# Mutating a nanobody against a lamin tail domain protein

A valine sits in a loop between an aspartate and a glutamate, offering a greasy foothold with negative charge close by on either side. It belongs to our target, a lamin tail domain-containing protein from a Kofleriaceae bacterium, and the binder facing it is a 113-residue nanobody. All structures here are computed rather than measured, so every effect on binding is a prediction.

Target sequence: MRRALPSWSVLVGVGVSIGAAGAPAGCTRDAAPALCPDVVAGELVVSELRGEQTGSDSQGQWIELYNASGTELDLLGLRVLWRRLDGSDSDTVLVRRSLLVAPDGYVVLGAGLDADRPSYVDYGVAGDLPGAIMPSAAVDLIACDVLIDRLTYSGLTRTGTYSLGPTPPTADGNDVSTAWCNNETVDGTGLAAPGTPGAANPPCPTL

Starting nanobody: QVQLQESGGGLVQPGGSLRLSCAASGTTSGIDVIGWYRQAPGKERELVASISRGGTAGYAESVEGRFTISRDNVKNTLYLQMNSLKPEDTAMYYCRDRKTDSWGQGTQVTVSS

This is the structural model for those sequences.
């Protein structure tokens, strides 16, 4: 059993009637706070963000996270919250299935249906993020109601990705706006969207 | 295996302060104490604060600005400085080692006038 739920808080299916007073289907594991990931602040880092692109864009929008923990993480229950820069709430993505990321690995959460996701997307967020990624926002990674990482950005590029240059990514390092740049890398076959989804970002130009 | 011992709880008035300690002992290669959790009567256990081995801290929104987590890697001890305590902070407080999925016995914090 890889589910790290505390045995004291997990319903064994009998004797706990918390949901009897009008709660929805309370005997499933979905929606329970006990499904939050074992992720500590600074252990996941936003490293790349692809927003809306100029022209036709069949390659989609996505966010890339780096696992800085030194151990494998399962992101089931991770929340990704976009807020407008004025502080108003906008959209929350919830990771609703097991999503493993290796130590020093990357994971890509992409727009669109999870069942139909392209090969460079590890998890499709369509039901939770039906609109475009806001071009200016604060994005929070939240585990167990604790802030793991925050990226504040404005004016996302429309010809590539907003890409953290220093490698390996760190939570402190991604707070420095000058460490980010436009990444227009495409593979030689032209099949992938601009950016380096699932891989380390190129260094940002100096000067 | 890892053994965890919480201490520092007690009865305090609203607005008061407490400092919790979690001493970890056991195998030297495996200690990964990641955070403080609390459980109030009739509620599920919740993460209050977490801290990476490198010292990066994260907090639940309900305690941010009032609580400070820290660690001493030499003593294998995790601390929670709790300031501006409120009655809703009343709970049993636990620390947890992620690698072994071990919990301490807990230390009671009671905030009442």
């Amino acid at each position: 059993m890889r589910r790290a739920l505390p045995s004291w808080s997990v319903l064994v299916g009998v004797g706990v009637s918390i949901g009897a007073a009008g709660a929805p289907a309370g005997c499933t594991r979905d929606a329970a706070p006990a499904l939050c990931p074992d992720v500590v602040a600074g252990e996941l880092v936003v490293s790349e963000l692809r927003g809306e692109q100029t022209g036709s864009d069949s390659q989609g929008q996505w966010i890339e996270l780096y696992n800085a923990s030194g151990t494998e993480l399962d992101l089931l229950g991770l929340r990704v919250l976009w807020r407008r820069l004025d502080g108003s709430d906008s959209d929350t993505v919830l990771v609703r299935r097991s999503l493993l990321v290796a130590p020093d690995g990357y994971v890509v959460l992409g727009a669109g249906l999870d069942a139909d996701r392209p090969s460079y997307v590890d998890y499709g967020v369509a039901g939770d993020l039906p609109g475009a990624i806001m071009p200016s926002a604060a994005v929070d990674l939240i585990a167990c109601d604790v802030l793991i990482d925050r990226l504040t950005y404005s004016g996302l590029t429309r010809t590539g990705t907003y890409s953290l240059g220093p490698t390996p990514p760190t939570a402190d390092g991604n707070d420095v706006s000058t460490a980010w740049c436009n990444n227009e890398t495409v593979d030689g076959t032209g099949l992938a969207a601009p950016g380096t989804p699932g891989a380390a970002n190129p260094p940002c130009p100096t000067l | 295996q890892v053994q965890l011992q919480e201490s520092g709880g007690g009865l305090v008035q609203p607005g008061g302060s407490l400092r919790l300690s979690c001493a970890a002992s056991g195998t030297t290669s495996g200690i990964d104490v990641i955070g403080w959790y609390r459980q109030a009567p009739g509620k599920e256990r919740e993460l209050v604060a977490s801290i990476s081995r490198g010292g990066t801290a994260g907090y639940a929104e309900s305690v941010e600005g009032r609580f400070t987590i820290s660690r001493d890697n030499v003593k294998n001890t995790l601390y929670l400085q709790m300031n501006s305590l409120k009655p809703e902070d009343t709970a049993m407080y636990y620390c947890r080692d992620r690698k072994t999925d071990s919990w301490g016995q807990g230390t009671q914090v009671t905030v009442s006038s």

Numbering runs sequentially along each chain, without an antibody scheme. The valine is target V40, flanked by D38 and E43. Binder I34 and S50 rest against it, while R96 and R98 form salt bridges with D38 and E43, respectively. Binder T56 covers target A41 and G42, and framework residue L47 lies against target C144 and V146.

Each variant is built on and compared with the baseline, the best design so far.

## I34Y

Binder I34, in CDR1, rests against target V40. Gain, loss or no change from I34Y?

A large predicted loss. The variant has no reliable docked position, perhaps because a tyrosine ring is too bulky for the space beside the valine.

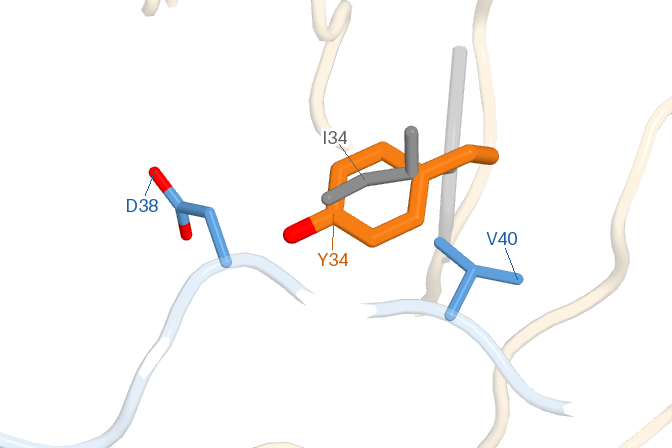
I34Y laid onto the baseline pose near target D38 and V40, with the old side chain gray, the new one orange and target residues blue. Each close-up shows one of several predicted models, with close polar atoms joined by dashes; the text goes by what most predictions agree on, which may be fewer bonds.

## R96K and R98H

In the binder's CDR3, R96 pairs with target D38. R98 lies against D38, hydrogen bonds to its backbone and pairs with E43. Do R96K and R98H leave the target bound more firmly?

No, far less firmly in the prediction, and no convincing complex forms. Lysine is shorter than arginine and histidine is mostly uncharged, so either could weaken the salt bridges.

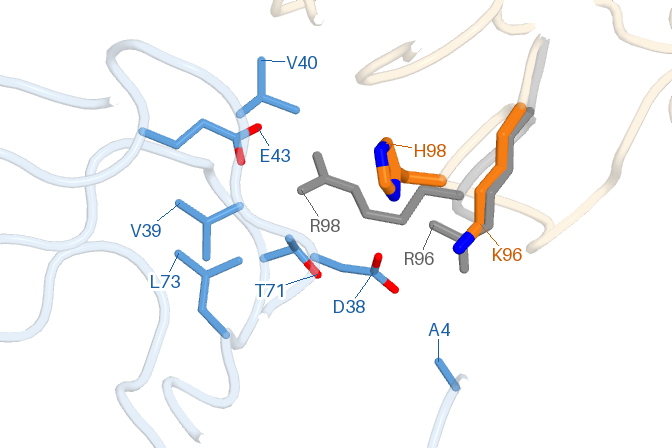
R96K and R98H overlaid on the baseline pose, with target residues including D38, V40 and E43.

## G58P and Y59D

In CDR2, binder G58 grazes target A41 and V146, and Y59 grazes D145 and V146. Are G58P and Y59D expected to increase affinity?

No, a large decrease is expected, and the binder's placement becomes uncertain. Proline may strain the backbone, or aspartate may be repelled by this acidic surface.

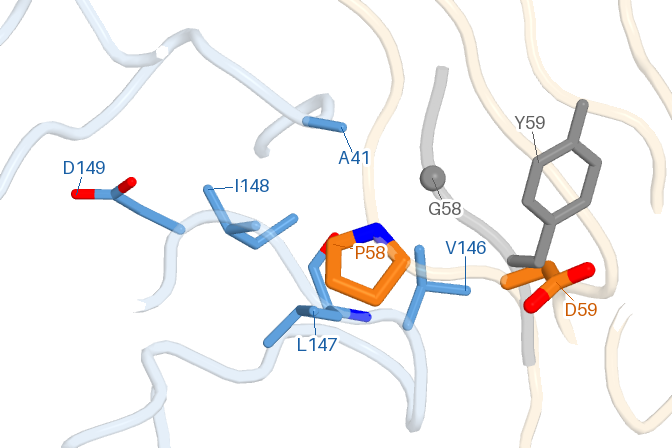
G58P and Y59D overlaid on the baseline pose near target A41 and V146 through D149.

## S52Y and Y59L

Binder S52, also in CDR2, brushes target V40 and A41, while Y59 brushes D145 and V146. Do S52Y and Y59L bring a gain, a loss or no change?

A predicted loss. Without a dependable pose, the contacts cannot say which mutation is responsible.

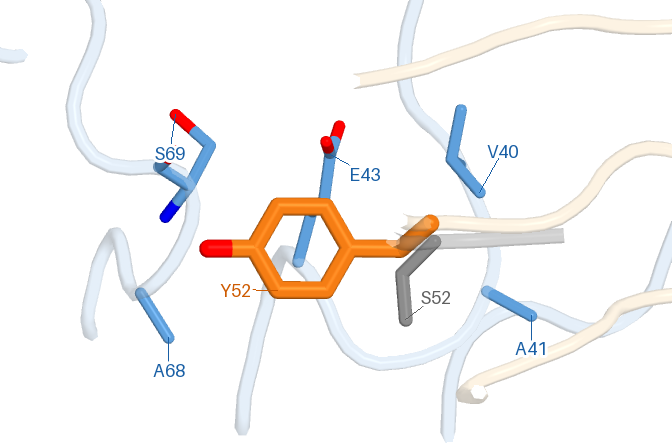
S52Y overlaid on the baseline pose, with target residues including V40, A41 and E43.

## Y59L

Here only binder Y59, lightly touching target D145 and V146, is replaced. Does Y59L hold the target more firmly than the baseline does?

No, about as firmly in the model, so it is not kept. Leucine skims the same residues plus target L147, suggesting that the aromatic ring is dispensable. This points to S52Y, possibly through crowding, as the source of the previous loss.

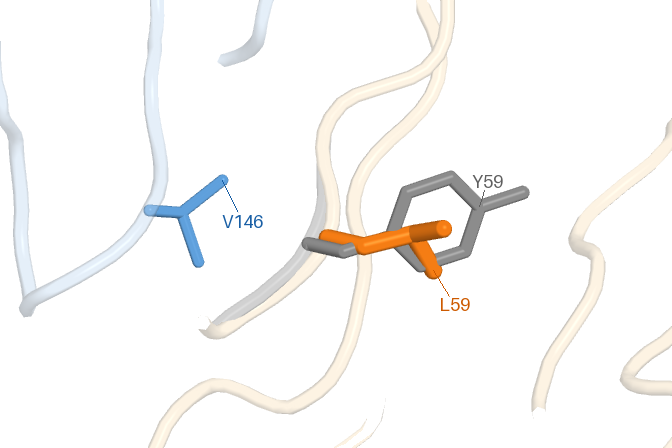
Y59L beside target V146.

## G58W

Binder G58 makes only glancing contact with target A41 and V146. Should we expect G58W to raise affinity?

No, a steep drop is expected, with no trustworthy pose. The backbone here probably passes too close to the target to accommodate tryptophan, or needs a shape that glycine adopts more easily.

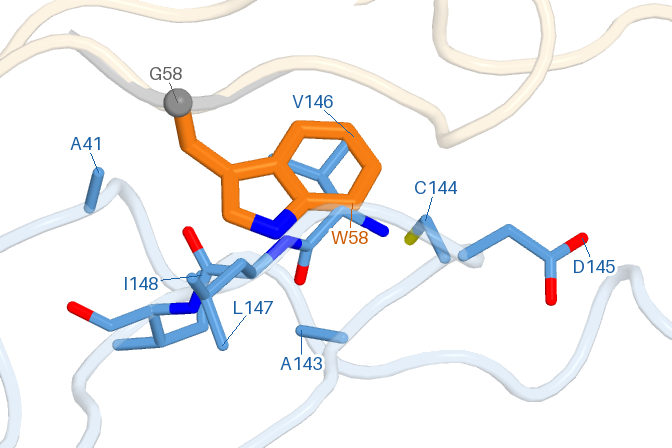
G58W overlaid on the baseline pose near target A41 and A143 through I148.

## I34T

Binder I34 presses against target V40. Gain, loss or no change from I34T?

A predicted gain, and I34T joins the baseline. Threonine only brushes V40, but the pose shifts and binder S50 gains a hydrogen bond to the backbone of target A41. Threonine is branched like isoleucine but smaller, which may let the neighboring surface settle against the target loop.

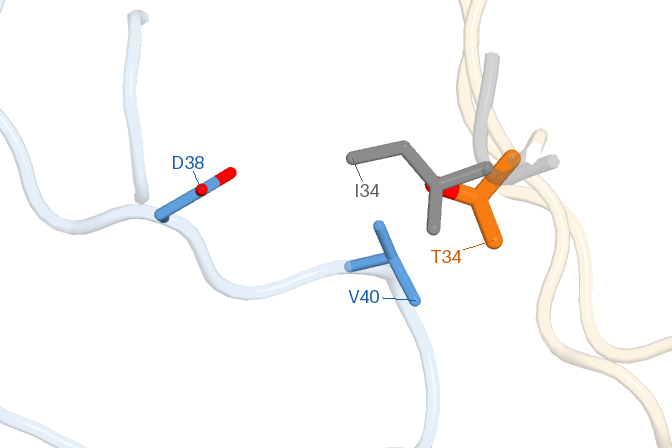
I34T beside target D38 and V40.

## D32N

Binder D32, in CDR1, has no lasting contact with the target. Does D32N make for a firmer hold?

No, the predicted hold is far weaker, and the docking is unresolved. Contacts do not explain this, though the aspartate might help shape the binder's own loop.

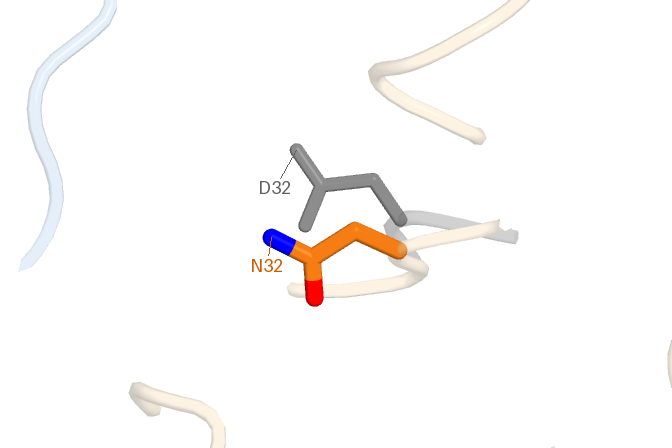
D32N overlaid on the baseline pose, with no target residue close enough to draw.

## S50R and S52V

Binder S50, in CDR2, sits against target V40 and hydrogen bonds to the A41 backbone, while S52 grazes both residues. Are S50R and S52V expected to improve affinity?

No, a large decrease is expected, and no clear pose emerges. Arginine's charge suits an acidic target, but it may not fit this spot. The valine could also contribute.

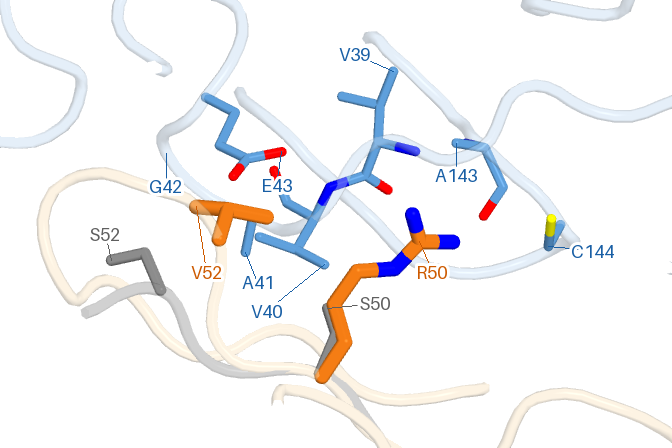
S50R and S52V overlaid on the baseline pose, with target residues including V40, A41 and E43.

## S50M

Binder S50 both touches target V40 and bonds to the A41 backbone. Is S50M a gain, a loss or neither?

A large predicted loss, with no reliable placement. Methionine lacks serine's hydroxyl and needs more room, so it likely sacrifices the hydrogen bond while crowding the loop.

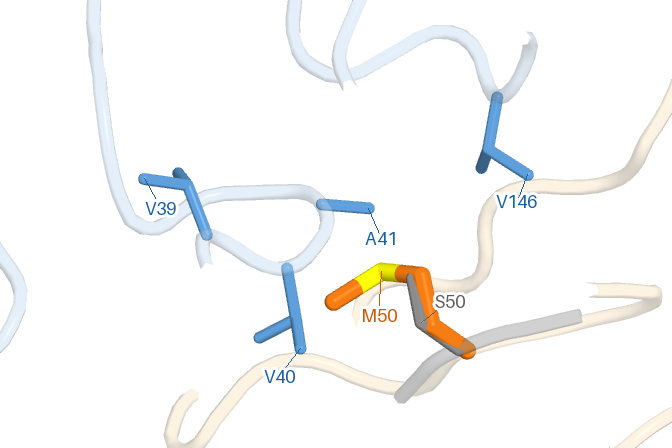
S50M overlaid on the baseline pose near target V39, V40, A41 and V146.

## R96K

Binder R96 forms a salt bridge with target D38. Does R96K alone leave the target more firmly bound?

No, far less firmly by prediction, and the pose is in doubt. Lysine keeps the positive charge, so arginine's reach and its flat, hydrogen-bonding tip probably matter too.

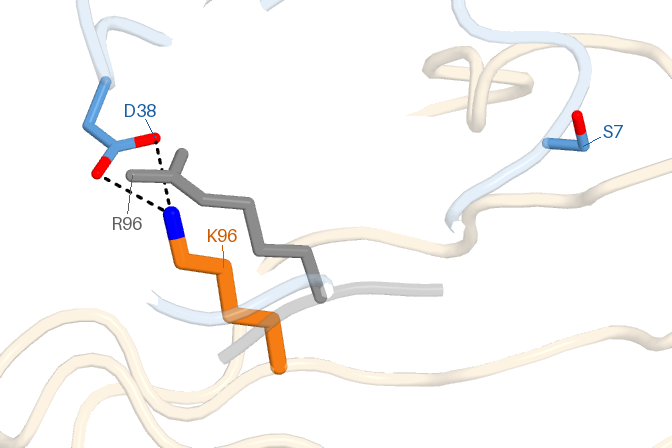
R96K with target S7 and D38.

## S50D and Y59E

Binder S50 engages target V40 and A41, and Y59 now skims D145, V146 and L147. Is higher affinity expected from S50D and Y59E?

No, much lower affinity is expected, without a credible docked arrangement. Both mutations bring negative charge toward an acidic site, and burying aspartate against V40 could be especially costly.

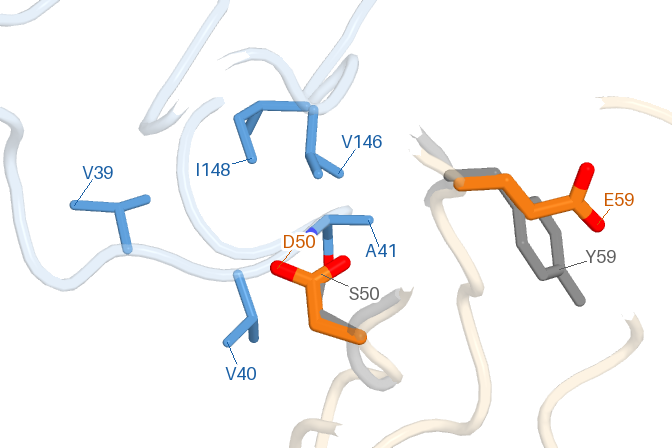
S50D and Y59E overlaid on the baseline pose, with target residues including V40, A41 and V146.

## S50L and R98L

Binder S50 meets target V40 and A41, while R98 holds D38 and E43. Gain, loss or no change from S50L with R98L?

A large computed loss, with no settled pose. Leucine side chains can form neither hydrogen bonds nor salt bridges, so either mutation could account for it.

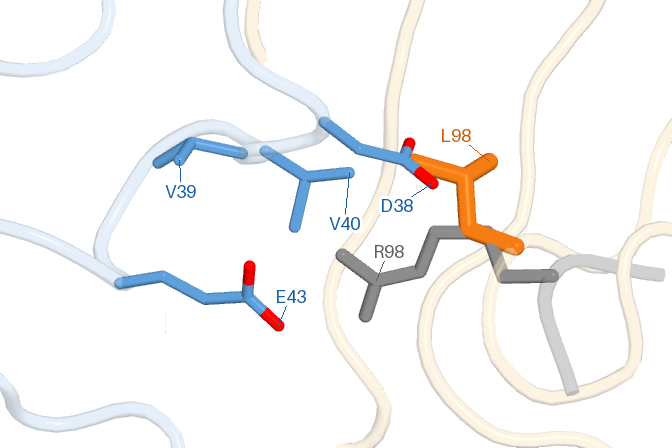
R98L overlaid on the baseline pose near target D38, V39, V40 and E43.

## T34M and S52T

Binder T34 lightly touches target V40, and S52 brushes V40 and A41. Do T34M and S52T tighten the hold?

No, the modeled hold is much weaker, and the placement is unreliable. Both add bulk beside V40, which may prevent a close approach, but their effects cannot be separated.

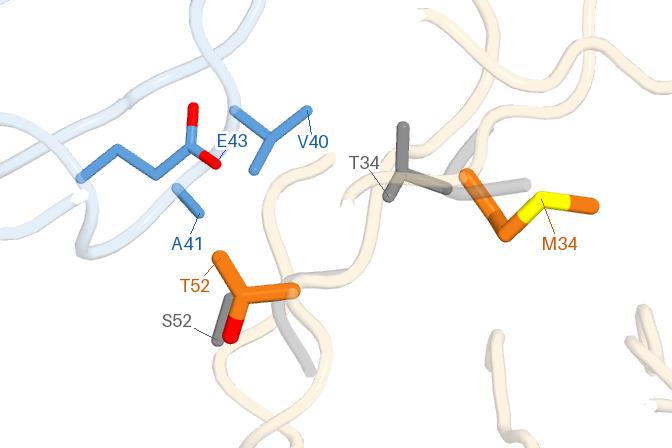
T34M and S52T overlaid on the baseline pose near target V40, A41 and E43.

## V33I and T56Y

Binder V33, in CDR1, makes no consistent target contact, while T56, in CDR2, lies on target A41 and G42. Are V33I and T56Y expected to increase affinity?

Yes, a large increase is expected, and both enter the baseline. The pose shifts, and Y56 keeps A41 and G42 while reaching target A171 and D172 in a helix. I33 still has no consistent contact. The tyrosine's wider footprint is a plausible explanation, but neither mutation appears alone, so the credit belongs to the pair.

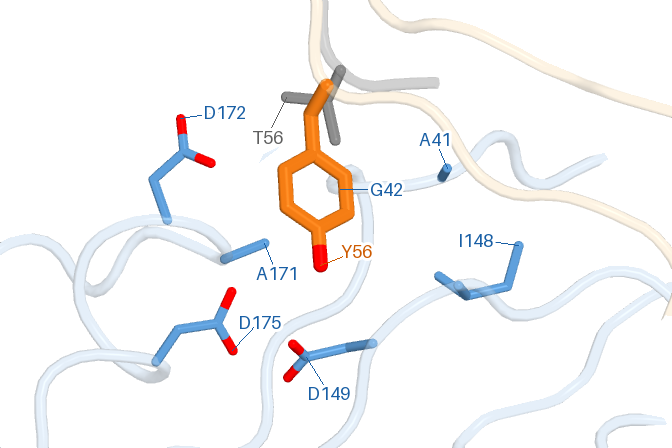
T56Y with target residues including A41, G42, A171 and D172.

## T34L and R96G

In this baseline, binder T34 sits snugly on target V40, and R96 still pairs with D38. Do T34L and R96G give a gain, a loss or no change?

A large predicted loss, with no dependable pose. Glycine cannot make the salt bridge and leucine restores bulk beside V40, so both may contribute.

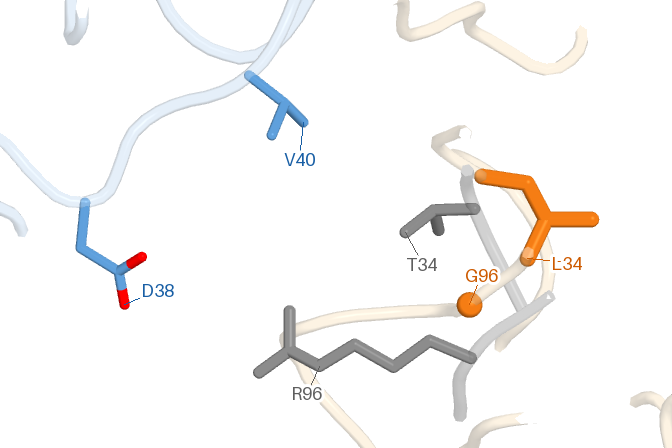
T34L and R96G with target D38 and V40.

## The design with V33I, I34T and T56Y

The best design overall carries V33I, I34T and T56Y. It is predicted to bind far better than the starting nanobody, though confidence in its modeled interface is only moderate.

Final sequence: QVQLQESGGGLVQPGGSLRLSCAASGTTSGIDITGWYRQAPGKERELVASISRGGYAGYAESVEGRFTISRDNVKNTLYLQMNSLKPEDTAMYYCRDRKTDSWGQGTQVTVSS

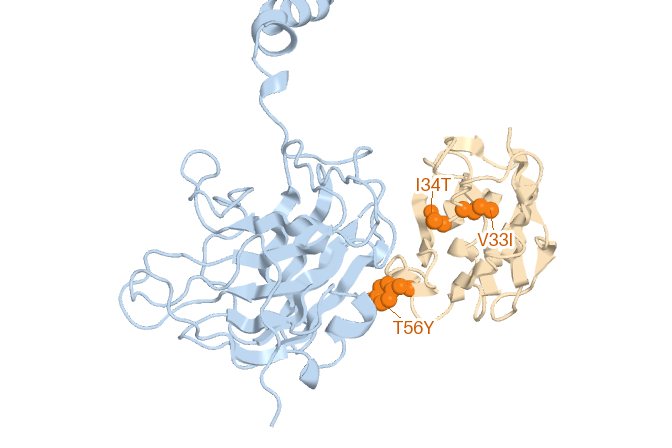
The whole final complex, with the target pale blue, the binder pale orange and the side chains changed by V33I, I34T and T56Y as orange spheres.

## What this target wants from a binder

The predictions favor arginines facing the acidic loop. Binder R96 pairs with target D38, and even lysine is a poor substitute. Binder R98 pairs with target E43, bonds to the D38 backbone and rests on V40, although it is never mutated alone.

Around target V40, they favor small polar side chains: threonine at binder position 34, and serine at 50 to bond with the target's A41 backbone. A larger residue fits at binder position 56, where tyrosine, favored together with I33, spans from the target's loop to its helix.

Binder L47, never varied, supplies hydrophobic contact with target C144 and V146. Binder Y59 ends up in a backbone-to-backbone hydrogen bond with target L147, and its side chain may matter less, given the earlier tolerance of leucine.

The predictions argue against bulk at binder positions 34, 50 and 58, and probably 52. They also disfavor variants that add acidic residues at 50 or 59, though those mutations are never isolated. Finally, they favor keeping binder D32, even though it makes no steady contact with the target.